# Shaping a minibinder for a Campylobacterales ankyrin protein

An asparagine stands out on this target, a polar side chain sitting among the isoleucines and leucines of a helix. The target is an ankyrin domain-containing protein from Campylobacterales, and the binder is a 78-residue minibinder with two helices. Nothing here was tested at the bench: all structures and effects on binding are a model's predictions.

Target sequence: MSNNHLLNKNLNQQIVANIFSSLVNSEKWNMLLEMFRLKILDINAKDFNGKNALYWAITKNKLEIIKELIALGIKTEVSPNFSAMNYAVYLDNTKVLKCLKNCGLNINEIDDINSTPLIYALLYNKQNSIKYLIENGADLEHEDFLGNSAKNLAHFLKNDYLIKKFQ

Starting binder: DDEEFEEIREKIYEVFQVRIEQLNKRFEDKLDKVMKDKSVSKAEKKKKFERLLRDYEKQYERMARAFERQLDKLEELQ

A model of the two together, with the target as the first chain:
């Protein structure tokens, strides 16, 4: 679509965000997936708040939709500077964490400040996510740019589960 | 006054949202009809979706410009 300068950029984004949001809110996931498969709508379409389809599939706990979206190559940065894995940690949803890991996402991924899902789980006090990540191979000694690691945060936050793991 | 202006402005936004919801519903119904038509090949489905999207874009564009104009007219009364 080639529109005039005044509306072209904003309109294209508005239309995409509007259609995308309408389909998500109506839970018309199969229609949305078909539009992605046919490339009618960009797989990385975003709502007005910058959230993509993977964000909303995770929010609504749609495990099969999550698998489909990742298979189609959706970006796993579900919101600006916010990964699918870290979002699942924020929700403390280990079913989603497991789903994402099984889809090939890296449990030890690092972000722009060299932080990891496990470090965020500790900072956010998300107990189920802490346990899941440790049991599934999260690096306990990796340090973010502040020097935080799971190991040193365990003692600072007095997390008994983690302290035992370091013994 | 500022409160009356904001109430009118909010109403204009609400009317626009209702019209967009109506447009979305008509669009989704047309898409659904194509989705349910088993006689349509993948290539033909894509062409139908593209045409439906083009029609939607034209109508959205016209409605968005009218909405902006309504807001502009209201602001001229300040």
């Amino acid at each position: 679509m080639s529109n005039n300068h005044l509306l072209n950029k904003n309109l294209n984004q508005q239309i995409v965000a509007n259609i995308f949001s309408s389909l998500v809110n109506s839970e018309k996931w199969n229609m949305l997936l078909e539009m992605f498969r046919l490339k009618i709508l960009d797989i990385n379409a975003k709502d007005f708040n910058g959230k993509n389809a993977l964000y909303w599939a995770i929010t609504k706990n749609k495990l099969e939709i999550i698998k489909e979206l990742i298979a189609l190559g959706i970006k796993t940065e579900v919101s600006p500077n916010f990964s699918a894995m870290n979002y699942a940690v924020y929700l403390d949803n280990t079913k989603v964490l497991k789903c994402l890991k099984n889809c090939g996402l890296n449990i030890n991924e690092i972000d722009d400040i060299n932080s990891t899902p496990l470090i965020y789980a500790l900072l956010y006090n998300k107990q189920n996510s802490i346990k899941y990540l440790i049991e599934n191979g999260a690096d306990l000694e990796h340090e973010d740019f502040l020097g935080n690691s799971a190991k040193n945060l365990a003692h600072f936050l007095k997390n008994d589960y983690l302290i035992k793991k370091f013994q | 006054d500022d409160e009356e202006f904001e109430e009118i402005r909010e109403k204009i936004y609400e009317v626009f949202q209702v019209r967009i919801e109506q447009l979305n519903k008509r669009f989704e119904d047309k898409l659904d009809k194509v989705m349910k038509d088993k006689s349509v090949s993948k290539a033909e489905k894509k062409k139908k979706f593209e045409r439906l999207l083009r029609d939607y874009e034209k109508q959205y564009e016209r409605m968005a410009r009218a909405f902006e104009r309504q807001l502009d007219k209201l602001e001229e009364l300040q």

That asparagine is target N18. At the outset, binder N24 in helix 1 and Y56 in helix 2 hydrogen-bond to it. On one side lie target L7, L11 and I15, and on the other target I19, M31, M35, L38 and I40. All mutations are in the binder, and each mutant is built on and compared with the current lead, initially the starting design.

## Mutant 1: I20N/Y60L

Q: I20 in helix 1 grazes target N18, while Y60 in helix 2 rests against target L11, I15 and N18. What happens with asparagine and leucine in their places?

A: The pair is predicted to be strongly deleterious and is dropped. The model finds no reliable binding arrangement. Leucine may be too short to replace the ring, though I20N could share the blame.

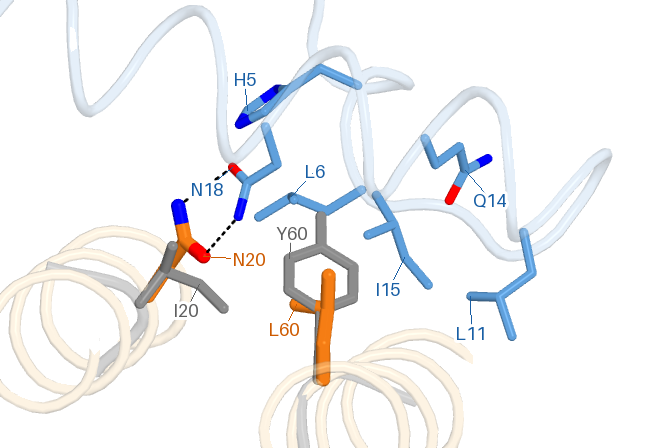
Y60L and I20N near target L11, I15 and N18, with old side chains gray, new ones orange and target residues blue. In every panel, a dashed line is a polar contact in that particular model; the text counts only contacts that most of the models share.

## Mutant 2: R54D/E57N

Q: In helix 2, R54 brushes target M1 and E57 lies against target I15. How do two shorter side chains fare?

A: They are predicted to be very harmful, so the start remains the current lead. No convincing complex forms. Aspartate and asparagine reach less far and favor helices less than the residues they replace, which may explain the loss.

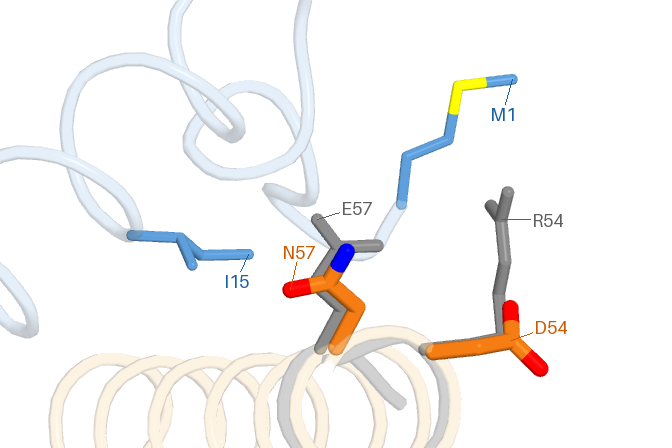
E57N and R54D with target M1 and I15.

## Mutant 3: E50D/Y60F

Q: E50 in helix 2 touches target I40, and Y60 covers target L11, I15 and N18. What if one loses a methylene and the other its hydroxyl?

A: Small as they are, these mutations are together predicted to be highly deleterious, and neither is kept. The binder again cannot be placed with confidence. Both replacements of Y60 have fared badly, hinting that the whole tyrosine matters, but each came with a second mutation.

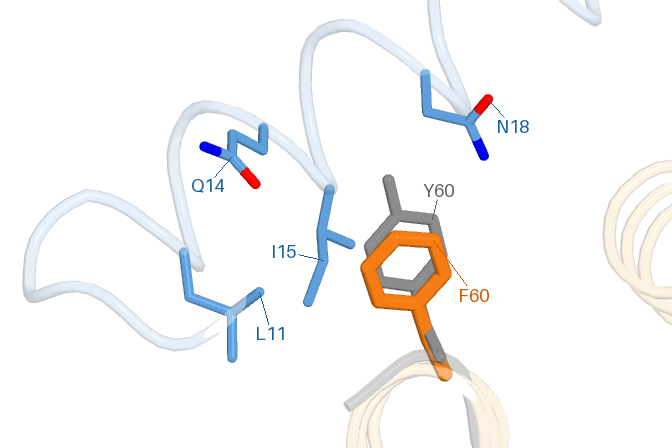
Y60F beside target L11, Q14, I15 and N18.

## Mutant 4: E61R/A64Y

Q: Further along helix 2, E61 touches target L11 and A64 makes no lasting contact. What do arginine and tyrosine do here?

A: The pair is predicted to be beneficial and becomes the current lead. R61 hydrogen-bonds to target N8 and N12 and lies along target L11 and I15, while Y64 meets target L11 and Q14. Longer side chains with polar tips probably suit this mix of hydrocarbon and amides, though their separate contributions are unknown.

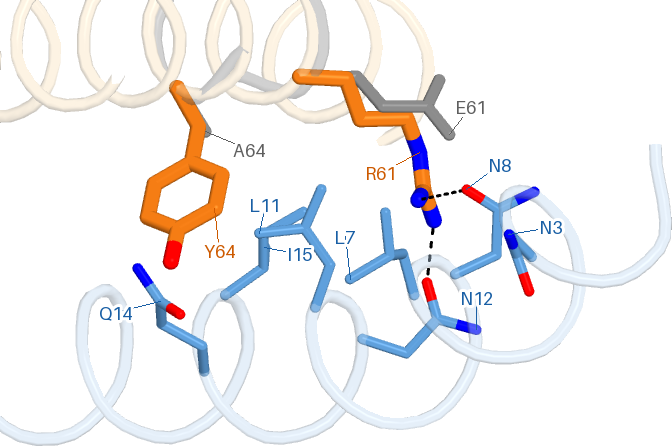
E61R and A64Y near target N8, L11, N12, Q14 and I15.

## Mutant 5: L31Y/D32R

Q: L31 and D32 in helix 1 both contact target M31. What follows from enlarging both and reversing the charge at 32?

A: This is predicted to be severely harmful, and the current lead stands. No trustworthy binding mode emerges. Tyrosine may fit poorly where leucine sat, or arginine may be repelled by nearby target K28.

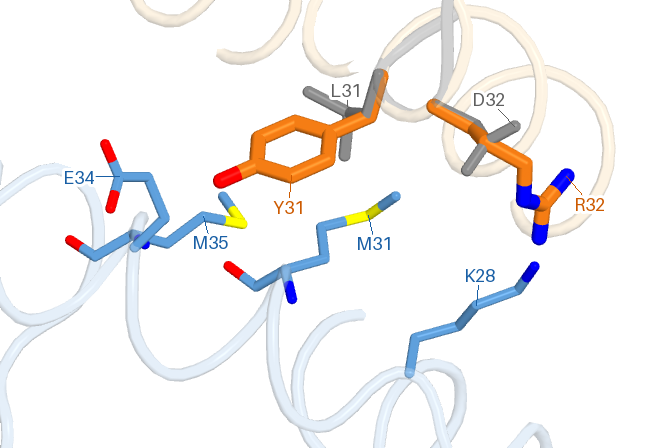
L31Y and D32R laid onto the earlier design's pose, with target K28, M31, E34 and M35.

## Mutant 6: F27M/E28I

Q: In helix 1, F27 leans on target I19, and E28 touches target L23 while hydrogen-bonding to target S22 and S26. How do methionine and isoleucine compare?

A: Predicted to be helpful, both are carried forward. M27 still meets target I19, and I28 trades the hydrogen bonds for packing against target S22, L23 and K28. Binder D32 gains a salt bridge with target K28, binder N24 a hydrogen bond to target S22, and binder K46 a contact with target I40, while binder K45 leaves target L38. Closer nonpolar packing may let the helix settle better, but neither mutation is tested alone.

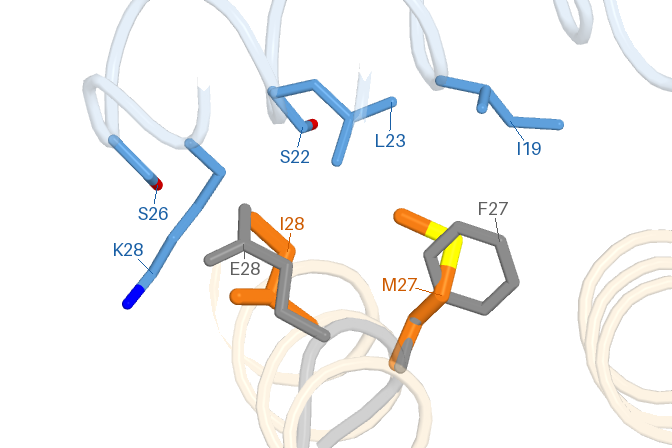
E28I and F27M beside target I19, S22, L23, S26 and K28.

## Mutant 7: E76A

Q: E76, near the end of helix 2, has no persistent contact with the target. Does removing its charge matter?

A: The mutation is predicted to be neutral and is not adopted. Alanine makes no contact either, so the interface probably feels little difference.

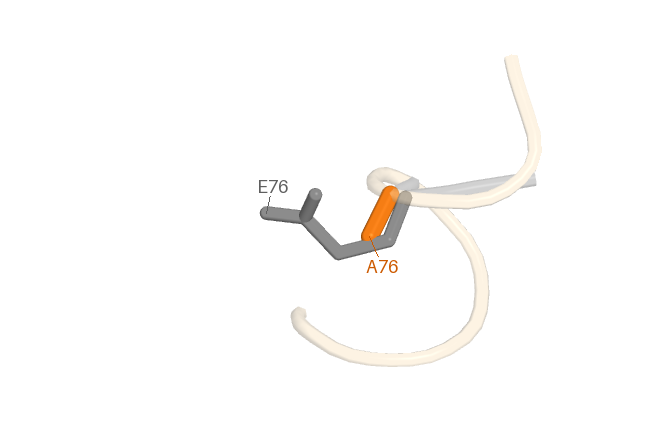
E76A, with no target residue close enough to draw.

## Mutant 8: R9E

Q: R9, early in helix 1, also lies clear of the target. What does a charge reversal do?

A: It is predicted to be harmless but brings no gain, so R9 stays. Glutamate likewise finds no partner on the target, suggesting that charge here matters little.

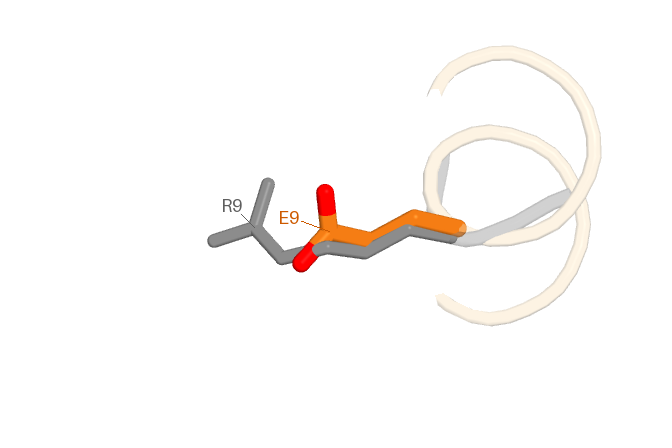
R9E, with no target residue within drawing range.

## Mutant 9: M27T/L31K

Q: In helix 1, M27 contacts target I19, and L31 sits against target M31 and M35. What if they become threonine and lysine?

A: A strongly deleterious effect is predicted, and the pair is discarded. The binder adopts a different pose in which neither residue holds on to the target. A short polar group and a charged one are probably poor partners for this hydrophobic patch.

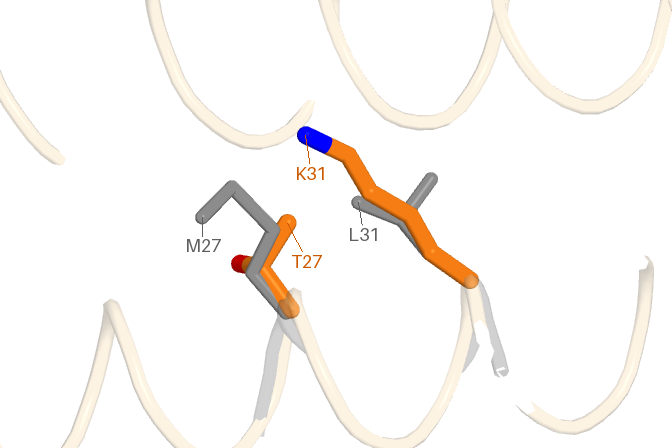
L31K and M27T with the old binder laid onto the new pose and no target residue near enough to draw.

## Mutant 10: Y13F/L77A

Q: Neither Y13 in helix 1 nor L77 at the end of helix 2 keeps steady contact with the target. What comes of trimming both?

A: The result is predicted to be beneficial, making this the current lead. F13 now nestles against target N3, L6 and L7, while A77 stays out of contact. Losing the hydroxyl may ease the ring in beside the leucines, although a contribution from L77A cannot be excluded.

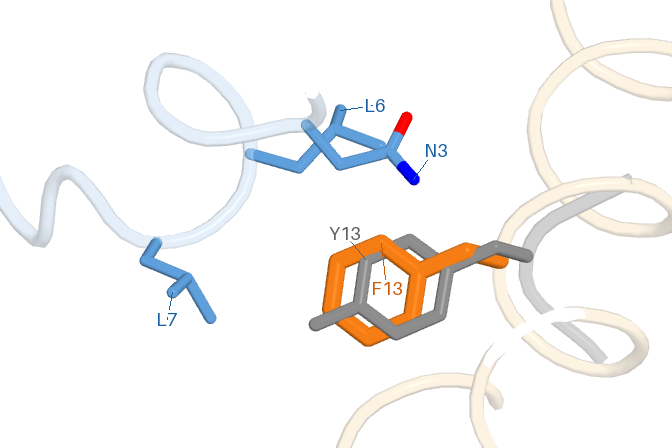
Y13F with target N3, L6 and L7.

## Mutant 11: K46V/F67E

Q: In helix 2, K46 touches target L38 and I40 and hydrogen-bonds to the L38 backbone, while F67 contacts target L6. How do valine and glutamate do?

A: Overall they are predicted to be neutral, and the current lead is unchanged. V46 keeps the packing without the hydrogen bond, and E67 loses contact. Binder F13 also leaves target N3, L6 and L7, while binder Y60 picks up target N18. The contacts do not explain why these losses cost so little.

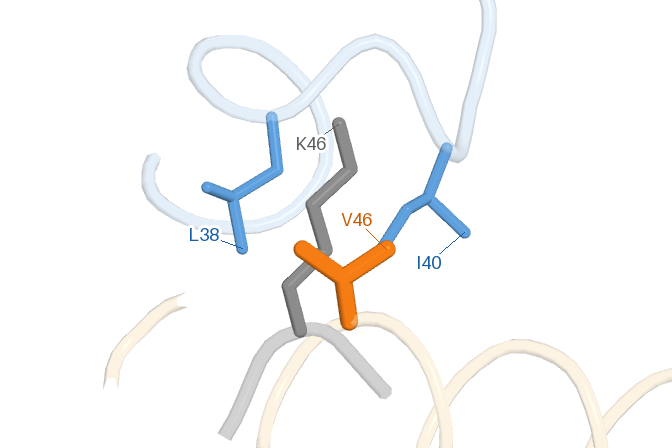
K46V next to target L38 and I40.

## Mutant 12: Y56H

Q: Y56 in helix 2 now lies against target I15 and I19. What does a smaller, more polar ring do?

A: Histidine is predicted to be helpful and is carried forward. H56 retains target I19 but not I15, and binder Y60 gains contact with target N18. Binder N24 loses its hydrogen bond to target S22, and binder I28 its contact with target L23. The gain belongs to this single mutation. Perhaps the smaller ring makes room for Y60, though the contacts give no clear reason.

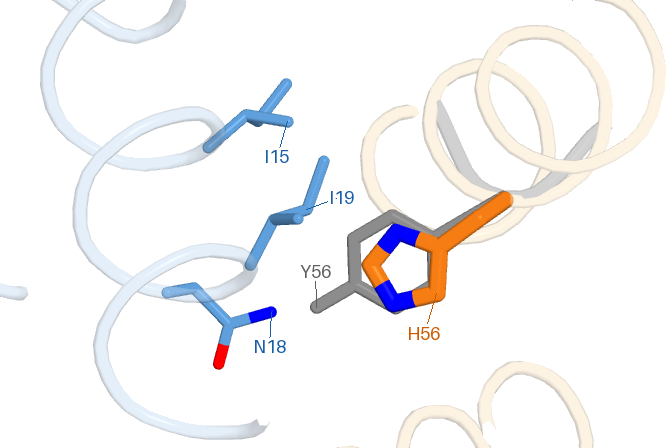
Y56H beside target I15, N18 and I19.

## Mutant 13: L31M/H56L

Q: L31 in helix 1 touches target M31 and M35, and H56 in helix 2 touches target I19. What happens with methionine and leucine?

A: This pair is predicted to be very harmful and is set aside. The binder shifts: its M31 reaches only target M31, while L56 keeps target I19. Binder Y64 gains contacts with target Q14 and N18, but binder F13 loses target N3, L6 and L7. Position 31 may need leucine's shape, or position 56 a ring with a polar group.

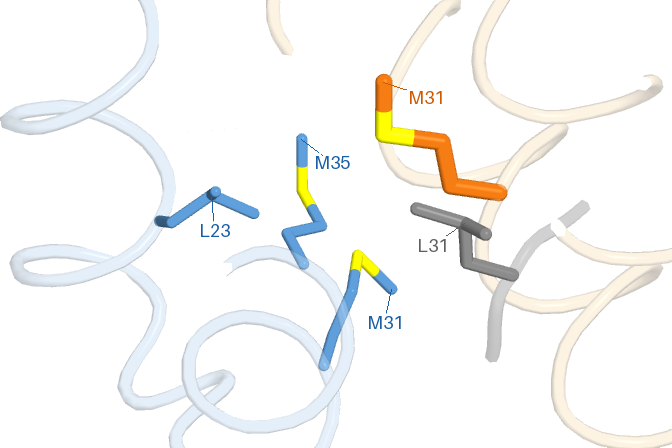
L31M near target L23, M31 and M35.

## Mutant 14: I20E/F67L

Q: I20 in helix 1 only skims target N18, as F67 in helix 2 does target L6. What do glutamate and leucine change?

A: They are predicted to be harmless, with no advantage, and are not kept. Binder E20 and H56 hydrogen-bond to target N18, and L67 makes no lasting contact. Binder N24 and I28 regain target S22 and L23 respectively, while binder F13 loses target L7. The new hydrogen bonds may merely repay the cost of displacing water.

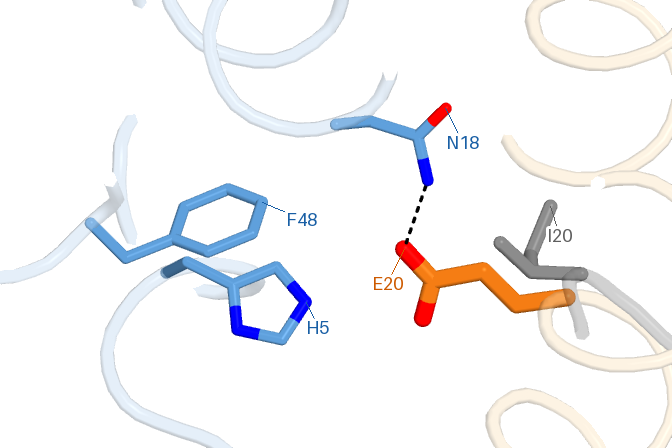
I20E with target H5, N18 and F48.

## Mutant 15: M35N/F49L

Q: M35 in helix 1 contacts target N30, M31 and E34, and F49 in helix 2 spans target M35, L38 and I40. What if both shrink?

A: The mutant is predicted to be deleterious, so the current lead holds. Binder N35 reaches only target M31, binder L49 only target I40, and binder H56 loses target I19. The smaller side chains probably leave this largely hydrophobic surface poorly covered.

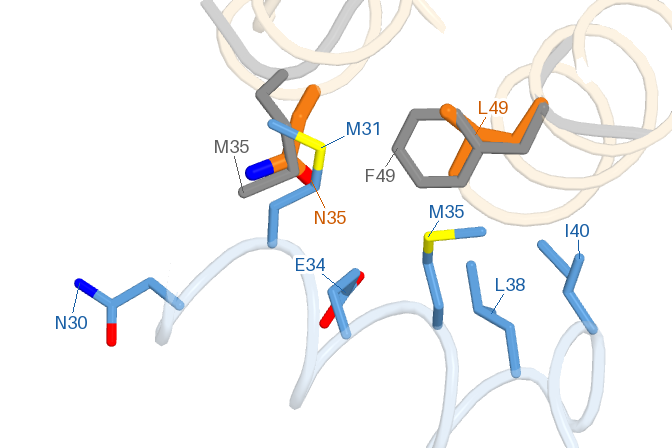
F49L and M35N near target N30, M31, E34, M35, L38 and I40.

## The final design

The best design is mutant 12, carrying Y13F/F27M/E28I/Y56H/E61R/A64Y/L77A. It is predicted to be a large improvement on the start, and its interface is modelled with confidence.

Final binder: DDEEFEEIREKIFEVFQVRIEQLNKRMIDKLDKVMKDKSVSKAEKKKKFERLLRDHEKQYRRMYRAFERQLDKLEEAQ

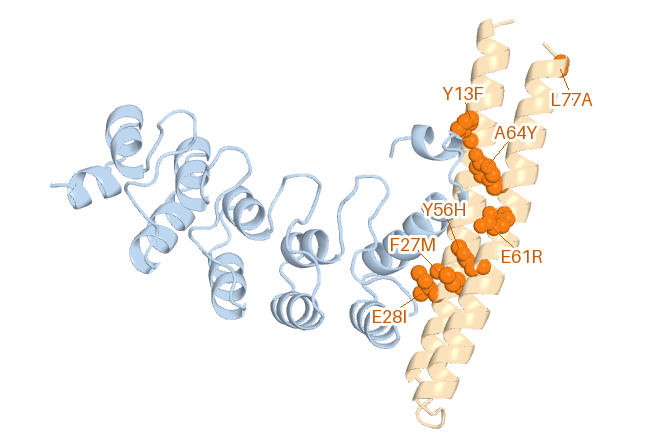
The final complex, with the target pale blue, the binder pale orange and side chains that differ from the start as orange spheres.

## What this target wants

The predictions favor nonpolar side chains over target I19, M31, M35, L38 and I40, supplied by binder M27, L31, M35, F49 and L53. Binder I28 extends this packing to target S22 and K28, and F13 covers target L6 and L7.

Along target L11 to I19, they favor large side chains that combine packing with polar groups: binder Y60, R61 and Y64, with histidine preferred to tyrosine at 56. Binder N24 hydrogen-bonds to target N18, and binder D32 and K45 form salt bridges with target K28 and E34.

The predictions argue against replacing binder L31 or Y60, putting a short polar residue at 27, or shortening the side chains at 35, 49, 50, 54 and 57. These warnings all come from paired mutations, so individual blame is uncertain. Binder positions 9, 67 and 76 appear tolerant, but the changes tried there bring no predicted gain.